# Mutating an antibody Fv against a DapH/DapD/GlmU-related protein

The target was a DapH/DapD/GlmU-related protein from the Terrabacteria group, possibly a single domain of it.

Target sequence: KDELIFEGYTKREPVIIEDRVWIGARCIILPGVTIGKGATVGAGAVVTKDVPPYTVVAGNPAKVVKYKLGNESQNYTQEKLKI

Starting Fv: VH: EVQLQQSGAELVKPGASVKLSCTASGFTFTKYHVHWVKQRPEKGLEWIGRIYPGKSYAKYDPKFQDKATITADTSSNTAYLQLSSLTSEDTAVYYCAGGDSSLLEYWGQGTTLTVSS VL: DIQMTQSPASLSASVGETVTITCRASGNEPLVVAWYQQKQGKSPQLLVYNTYFLADGVPSRFSGSGSGTQYSLKINSLQPEDFGSYYCQHVYSPPYTFGGGTKLEIK

Modelled complex:
């Protein structure tokens, strides 16, 4: 029951939400923003700019707080998660 | 297999317009972004803009906003880059590239444009 | 708009050496950077996405790092096939600007 996820966009400035996106409750997403594949938008975030694929954003304005591995089959041993 | 096949080399005169094409196969055209990138030897790679064909929504680097128009035809899985009012500064190789939003994961072979009188 | 200042512009190195290429961003917001390799006469190829992660098929001798305004691509134990040009790219929000490039040549 999240009335805060809505289509507040026009054909000229659509919100584009790619596959496997997870959006927390009560987020605001501005027109013209693309939320990239596999991204997570933390609850209560105000998304004013695009969200890169496979990242986690939070806050107002939303910023990247975490990086996720893409849909690859290996390479967890590459020390990618220092953050 | 994902492929981006670009149109052939173009030789055009200053002041004309040209329309370059990029035909995609091996992925769902309406669910990825297609980007256009310009390359001149002295300038390296320059991002021109991108389109999301599923919504016909294009964004541009401001410095190309009056030069380039990016469109797509979802029935032929083809993206286009139109360049207007051509000058010698437009002589370059133009690449299309595709992927999830900001990822330029797959690249076409490039189209050489020569603007010469 | 974010400008990416890449250095060095060119670099000579021997096989077996370790080299580091850097990009400095002009903005002060969180950034996400990609790195590309372009061999002579070929299209660019993605090496690193989301600053840290190798694209499929990229050898582990490559690594990406950075935070804030400074980002790096490191190539350990340079191999003959690594010569070519390298570009960083800001990929957080359009425009997705590239650095000026680094030409890596064999010494």
């Amino acid at each position: 029951k999240d009335e805060l996820i809505f289509e507040g966009y026009t054909k000229r400035e659509p919100v584009i939400i790619e596959d496997r996106v997870w959006i927390g409750a009560r987020c605001i997403i501005l027109p013209g923003v693309t939320i990239g594949k596999g991204a997570t938008v933390g609850a209560g975030a105000v998304v004013t700019k695009d969200v890169p694929p496979y990242t986690v954003v939070a806050g107002n304005p939303a910023k990247v707080v975490k990086y996720k591995l893409g849909n690859e089959s290996q390479n967890y041993t590459q020390e990618k998660l220092k953050i | 297999e994902v492929q981006l096949q670009q149109s052939g080399a173009e030789l055009v005169k200053p002041g004309a317009s040209v329309k370059l094409s990029c035909t995609a196969s091996g992925f769902t055209f309406t669910k990825y972004h297609v980007h256009w990138v310009k390359q001149r030897p002295e300038k390296g790679l320059e991002w021109i803009g991108r389109i999301y064909p599923g919504k016909s929504y294009a964004k541009y680097d401001p410095k190309f906003q009056d030069k380039a128009t990016i469109t797509a035809d979802t029935s032929s899985n083809t993206a286009y880059l139109q360049l207007s009012s051509l000058t010698s500064e437009d002589t370059a190789v133009y690449y299309c590239a595709g992927g999830d939003s900001s990822l330029l994961e797959y690249w076409g072979q490039g189209t050489t444009l020569t603007v010469s009188s | 708009d974010i400008q990416m200042t890449q250095s060095p512009a060119s670099l000579s190195a021997s096989v077996g050496e370790t080299v580091t290429i850097t990009c400095r961003a002009s903005g002060n917001e969180p950034l996400v950077v990609a790195w590309y390799q372009q061999k002579q006469g070929k299209s660019p190829q993605l090496l690193v996405y989301n600053t840290y992660f190798l694209a499929d098929g990229v050898p582990s001798r490559f690594s990406g790092s950075g935070s804030g305004t400074q980002y790096s691509l490191k190539i350990n134990s340079l191999q003959p096939e690594d010569f070519g040009s390298y570009y960083c790219q800001h990929v957080y929000s359009p425009p997705y600007t590239f650095g000026g490039g680094t030409k890596l040549e064999i010494k």

Numbering runs sequentially along each chain rather than by an antibody scheme. Antibody residues are marked VH or VL, and unmarked residues belong to the target. All structures and effects described here were predicted by computation and evaluated at the interface, not measured.

The site consisted largely of loops. VH faced a nonpolar patch at P14 and I16 and the charged residues E18 and K37. VL covered P52, V64 and Y67, and both chains reached D50. Each design was made from the running best, and its mutations were carried forward only where stated.

## 1. VH K55V

VH K55, in CDR-H2, lay against P14 and I16. With valine there, the design ranked about level with the start. Valine held only I16, suggesting that a shorter nonpolar contact could suffice.

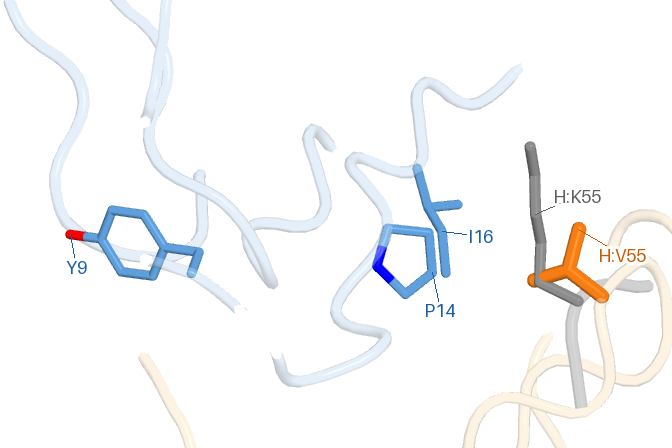
VH K55V beside Y9, P14 and I16, with the old side chain gray, the new one orange and target residues blue. The close-ups each come from a single predicted structure, whose polar contacts are dashed; the text follows the consensus of the predictions, so the two can differ.

## 2. VL D56F

VL D56, in CDR-L2, had no stable target contact. Phenylalanine left computed binding essentially unchanged. The ring only grazed L81, probably burying too little surface to matter.

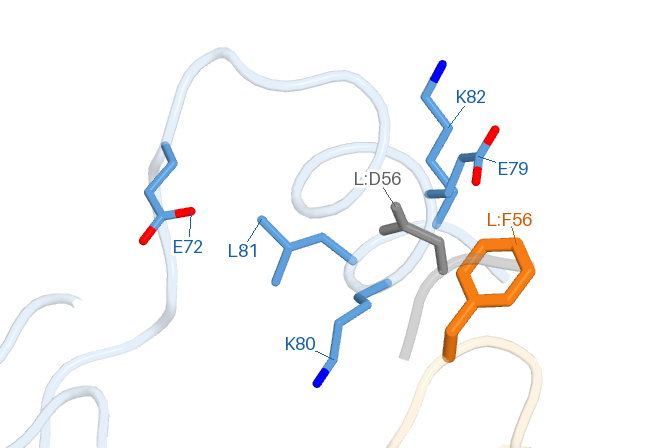
VL D56F with E72, E79, K80, L81 and K82.

## 3. VL V91T

VL V91, in CDR-L3, made marginal contact with P52. Threonine was superior by the score and entered the running best. It swapped a methyl for a hydroxyl but touched P52 just as lightly, so the contacts did not explain the gain.

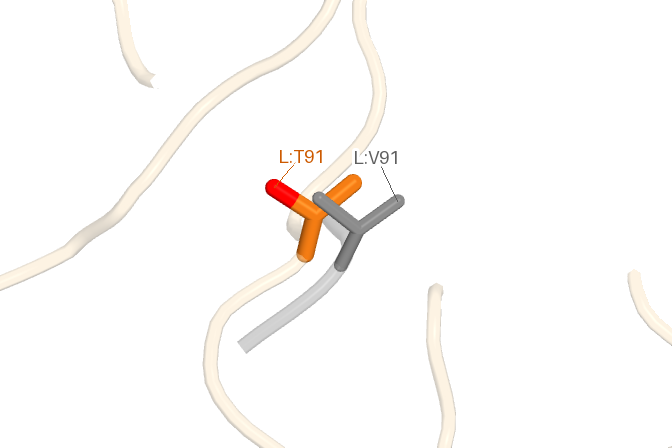
VL V91T, with no target residue near enough to draw.

## 4. VH Y57G

The ring of VH Y57, in CDR-H2, spanned E13, P14, I16 and G32. Computed binding went down with glycine. No lasting contact remained at this position, and the lost packing was the likely cost.

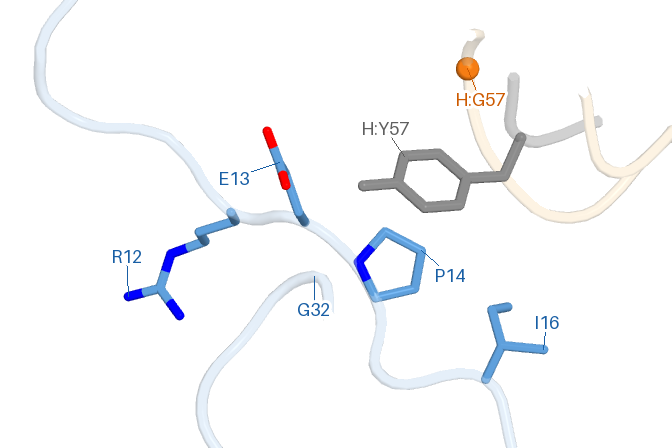
VH Y57G with R12, E13, P14, I16 and G32.

## 5. VH Y57E/VL S93D

Glutamate replaced the same tyrosine, while aspartate replaced VL S93, which rested against K49 from CDR-L3. The pair ranked lower. VH E57 retained only P14 and I16. VL D93 kept K49 and hydrogen-bonded to the D50 backbone, but brought like charges together. Reduced packing or repulsion from D50 could each have been responsible.

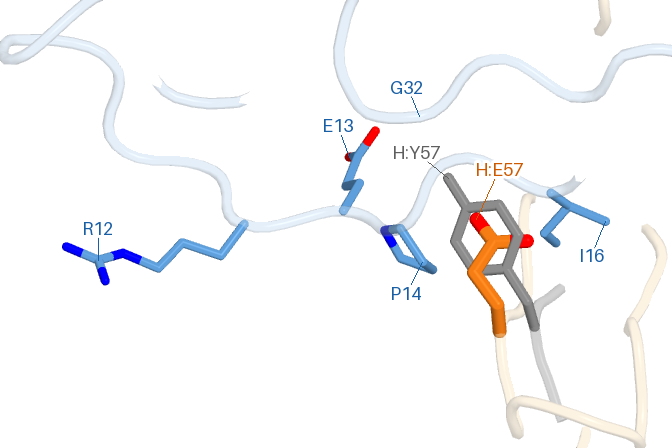
VH Y57E with R12, E13, P14, I16 and G32.

## 6. VH R50Q/VL L54H

VH R50, in CDR-H2, formed a hydrogen bond with T34 and a salt bridge with D50, while VL L54, in CDR-L2, brushed L81. The double mutation was computed to be roughly neutral. VH Q50 lost both interactions, but VL H54 hydrogen-bonded to Q74 and VL Y52 reached Y76. Losses and gains may have cancelled.

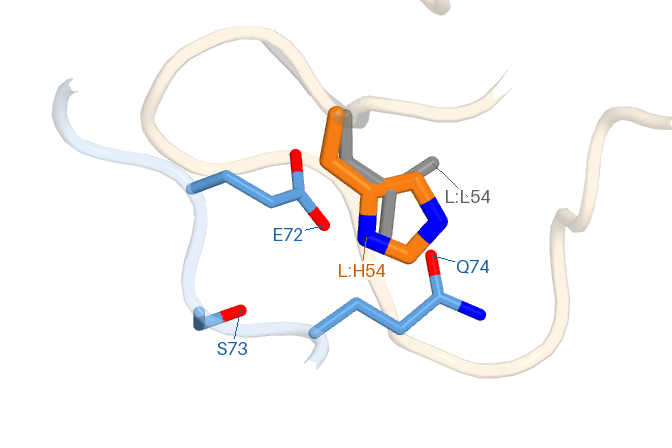
VL L54H near E72, S73 and Q74, with the old binder superimposed on the new pose.

## 7. VH D100E

VH D100, in CDR-H3, contacted K37 and P53 and hydrogen-bonded to Y54, but sat near the like charge of E18. Glutamate raised computed binding and was carried forward. It formed a salt bridge with K37 and lay against E18, while VH S101 gained contact with T34. The extra methylene plausibly let the carboxylate find a better electrostatic position.

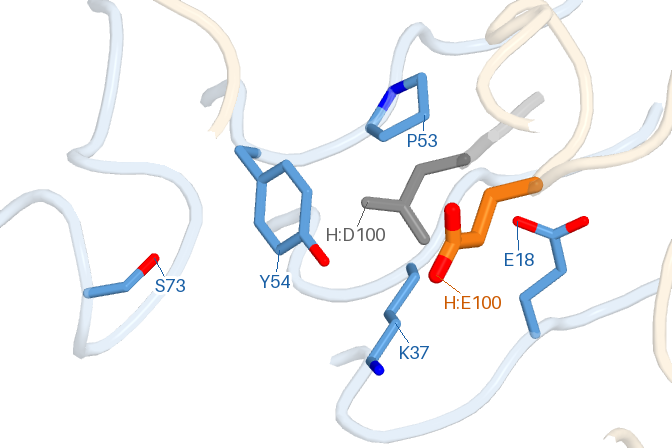
VH D100E with E18, K37, P53 and Y54.

## 8. VH Y52Q

VH Y52, in CDR-H2, leaned on I16. The glutamine design ranked far lower. Glutamine only skimmed I16 and E18, VH K55 lost P14, and VH S101 lost T34 and its backbone hydrogen bond to E18. A backbone hydrogen bond from VL L31 to Y67 appeared but did not compensate. The ring probably supported neighboring contacts as well as its own.

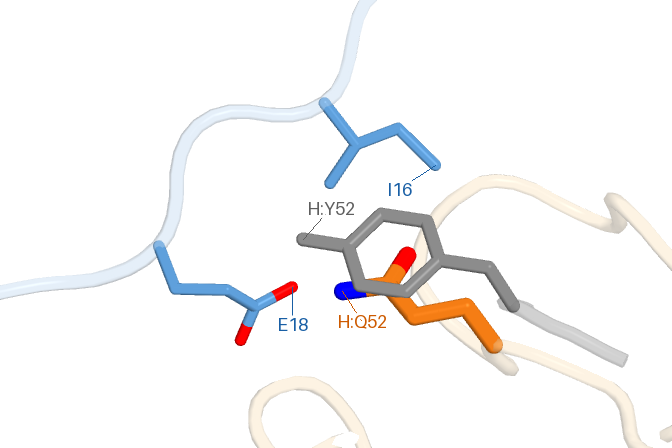
VH Y52Q with I16 and E18.

## 9. VH K55G

Glycine removed the VH K55 side chain that covered P14 and I16. This was computed to be strongly unfavorable. The position no longer engaged the target, and VH S101 lost T34. Since valine had been tolerated earlier, nonpolar bulk seemed more important here than charge, although glycine may also have loosened the loop.

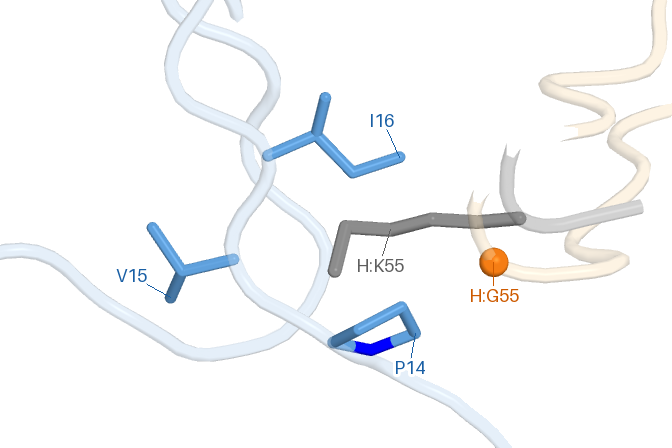
VH K55G with P14, V15 and I16.

## 10. VL A55H

VL A55, in CDR-L2, made no persistent target contact. The ranking hardly moved with histidine. It too found no partner, which probably explained the indifference, and VH S101 lost T34 without evident cost.

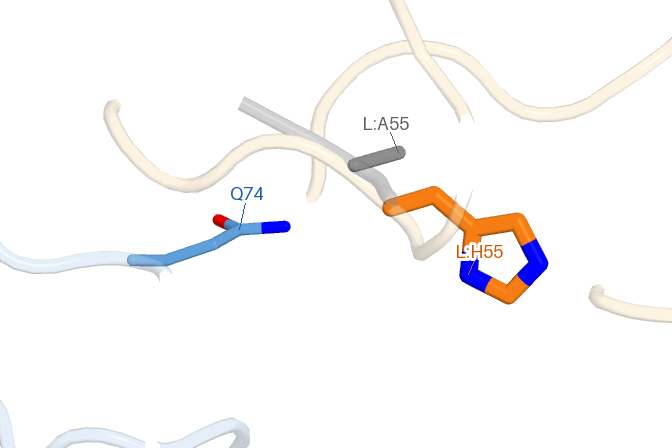
VL A55H with Q74.

## 11. VH Y57F

In the running best, VH Y57 covered E13, P14 and G32. Phenylalanine was equivalent by the score. It kept these contacts and added I16, while VL Y92 gained a hydrogen bond to the A62 backbone and VH S101 lost T34. Together with designs 4 and 5, this suggested that the ring mattered and the hydroxyl was dispensable.

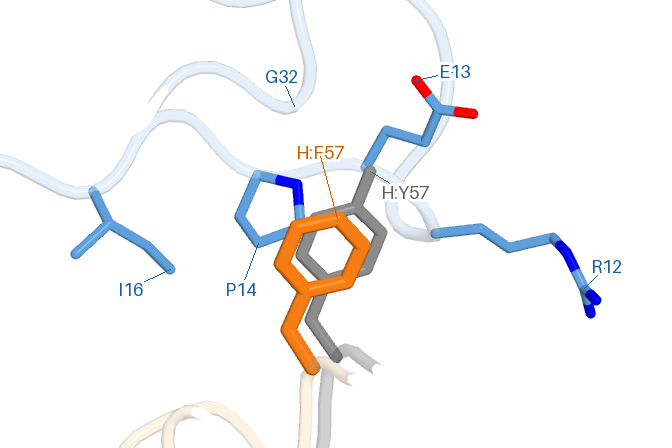
VH Y57F with R12, E13, P14, I16 and G32.

## 12. VH S101K

VH S101, in CDR-H3, touched T34 and hydrogen-bonded to E18 through its backbone. With lysine, computed binding fell. The pose shifted, lysine made only glancing contact with P53, Y54 and G70, and VH E100 lost its packing against K37. The long side chain apparently did not fit where serine had.

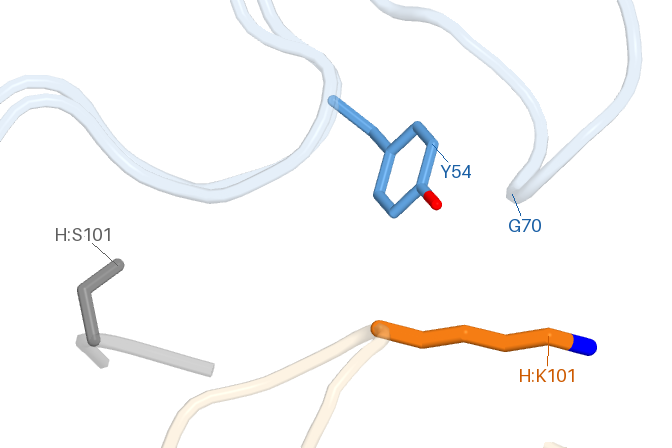
VH S101K near Y54 and G70, with the old binder superimposed on the new pose.

## 13. VL P94A

VL P94, in CDR-L3, sat against D50. Alanine was inferior by the score. It scarcely reached D50, and although VL Y92 bonded to the A62 backbone, VH S101 exchanged T34 for P53. Proline may have supplied both packing and loop rigidity.

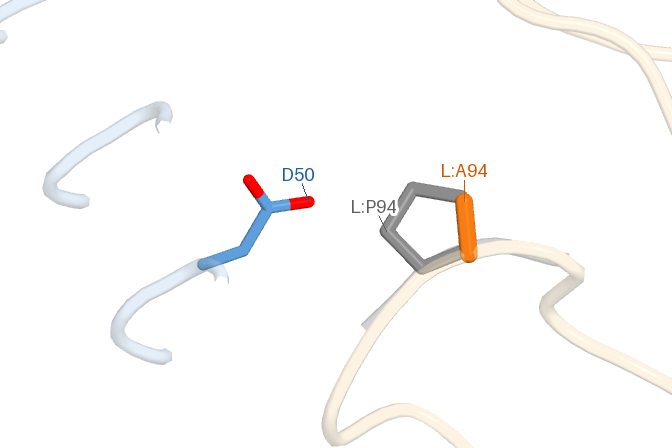
VL P94A with D50.

## 14. VH Y52Q/VH K55Y

Both original CDR-H2 residues contacted I16, and VH K55 also met P14. The combination was computed to be unfavorable. The replacements kept those contacts, but the pose shifted, VH S101 lost E18 and T34, and VL Y96 lost its hydrogen bond to D50. The drop was smaller than with VH Y52Q alone, so the new tyrosine may have partly replaced the missing ring.

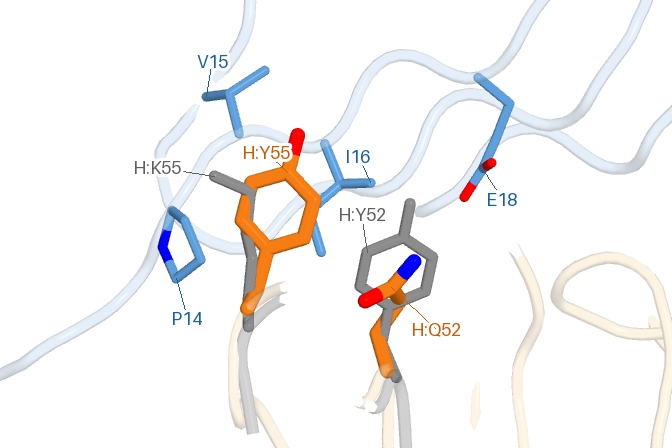
VH Y52Q/VH K55Y with P14, V15, I16 and E18.

## 15. VL F53A

VL F53, in CDR-L2, nestled among Y67, L69, Q78 and L81. The alanine design ranked lower. Its methyl group maintained none of these contacts, suggesting that this largely hydrophobic surface needed a bigger partner.

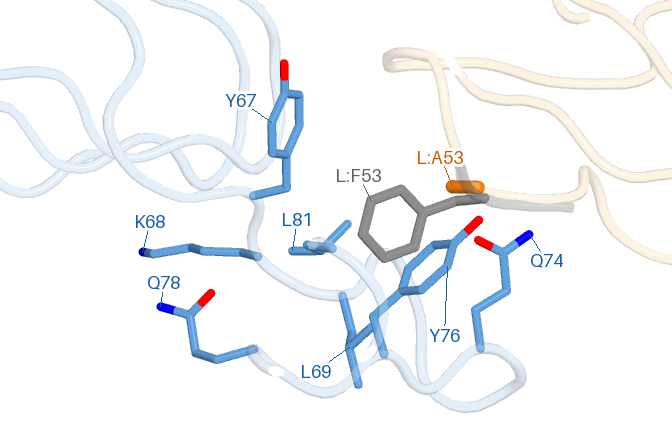
VL F53A with target residues including Y67, L69, Q78 and L81.

## 16. VH E100H

VH E100 lay against E18 and formed a salt bridge with K37. Computed binding stayed about the same with histidine. It contacted K37 without a salt bridge, and VH S101 traded T34 for P53. The gain in design 7 may therefore have owed more to removing a poorly placed charge than to forming an ion pair.

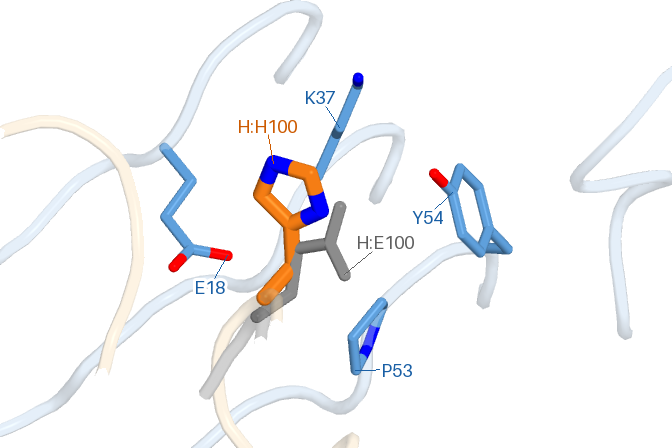
VH E100H with E18, K37, P53 and Y54.

## 17. VL L31T/VL S93G

VL L31, in CDR-L1, lightly touched Y67, and VL S93 now only grazed K49 and D50. The pair was computed to be favorable and joined the running best. Both replacements kept the same faint contacts, while VL Y92 gained a hydrogen bond to the A62 backbone and VL E29 lost its salt bridge with K49. The loops may have settled differently, but neither mutation could be credited alone.

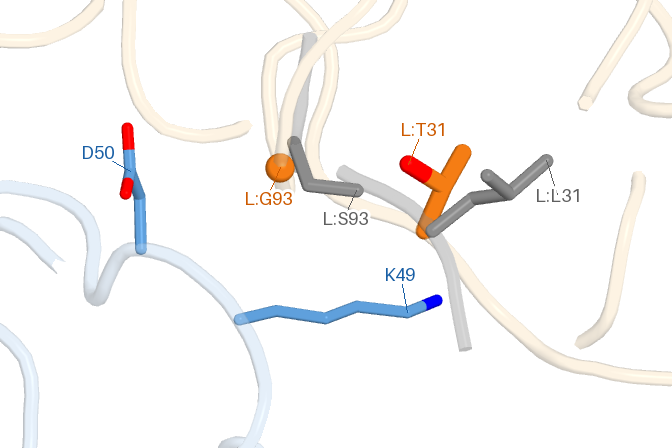
VL L31T/VL S93G with K49 and D50.

## 18. VH S101A

Alanine removed the hydroxyl of VH S101, which contacted E18 and T34. The design was inferior by the score. The backbone hydrogen bond to E18 survived, while packing moved from T34 to P53. Neutral designs had also lost T34, so the contacts left the drop unexplained. Together with the lysine result, it hinted at a preference for a small polar residue.

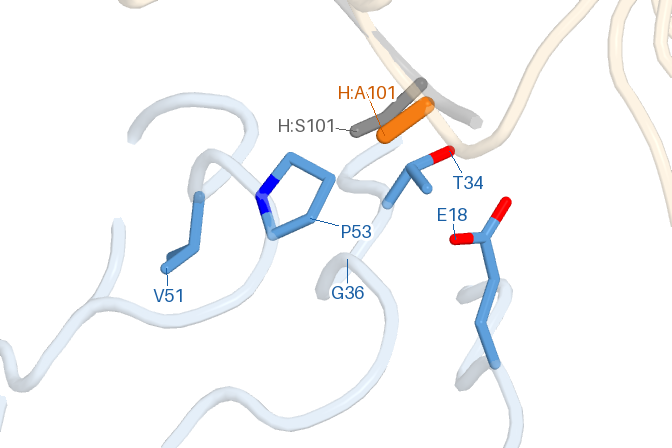
VH S101A with E18, T34, G36, V51 and P53.

## What the predictions favored

Design 17 was the overall best, carrying VH D100E and VL L31T/V91T/S93G. It ranked far higher than the start, and its interface was predicted with confidence.

Final Fv: VH: EVQLQQSGAELVKPGASVKLSCTASGFTFTKYHVHWVKQRPEKGLEWIGRIYPGKSYAKYDPKFQDKATITADTSSNTAYLQLSSLTSEDTAVYYCAGGESSLLEYWGQGTTLTVSS VL: DIQMTQSPASLSASVGETVTITCRASGNEPTVVAWYQQKQGKSPQLLVYNTYFLADGVPSRFSGSGSGTQYSLKINSLQPEDFGSYYCQHTYGPPYTFGGGTKLEIK

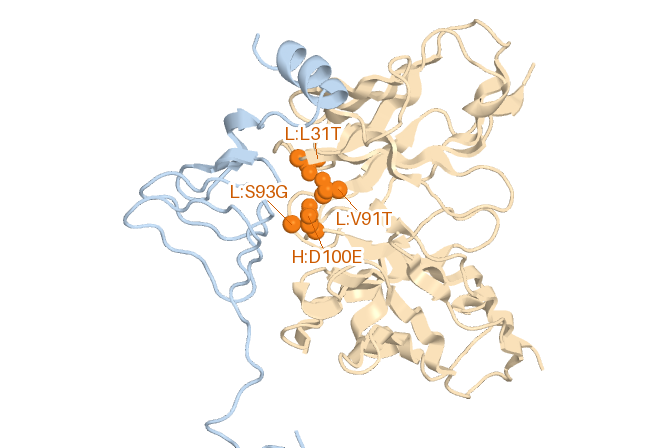
The final complex, with the target pale blue, the binder pale orange and the mutated side chains as orange spheres.

The predictions favored covering the P14 and I16 patch with tyrosine at VH 52, an aromatic ring at VH 57 and some aliphatic bulk at VH 55. They also favored a large hydrophobic residue at VL 53, against Y67 and L81. In CDR-H3, glutamate or histidine suited VH 100 beside K37, and serine suited VH 101. Proline was preferred at VL 94 and threonine at VL 91, as was VL T31 paired with VL G93. VH R50, VH K59 and VL Y96 supplied polar partners for D50, though none was tested alone.

Computed binding suffered when packing side chains were stripped away, when VH 52 lost its ring, or when VH 101 was lengthened to lysine or trimmed to alanine. More tentatively, the predictions argued against placing aspartate close to E18 or D50.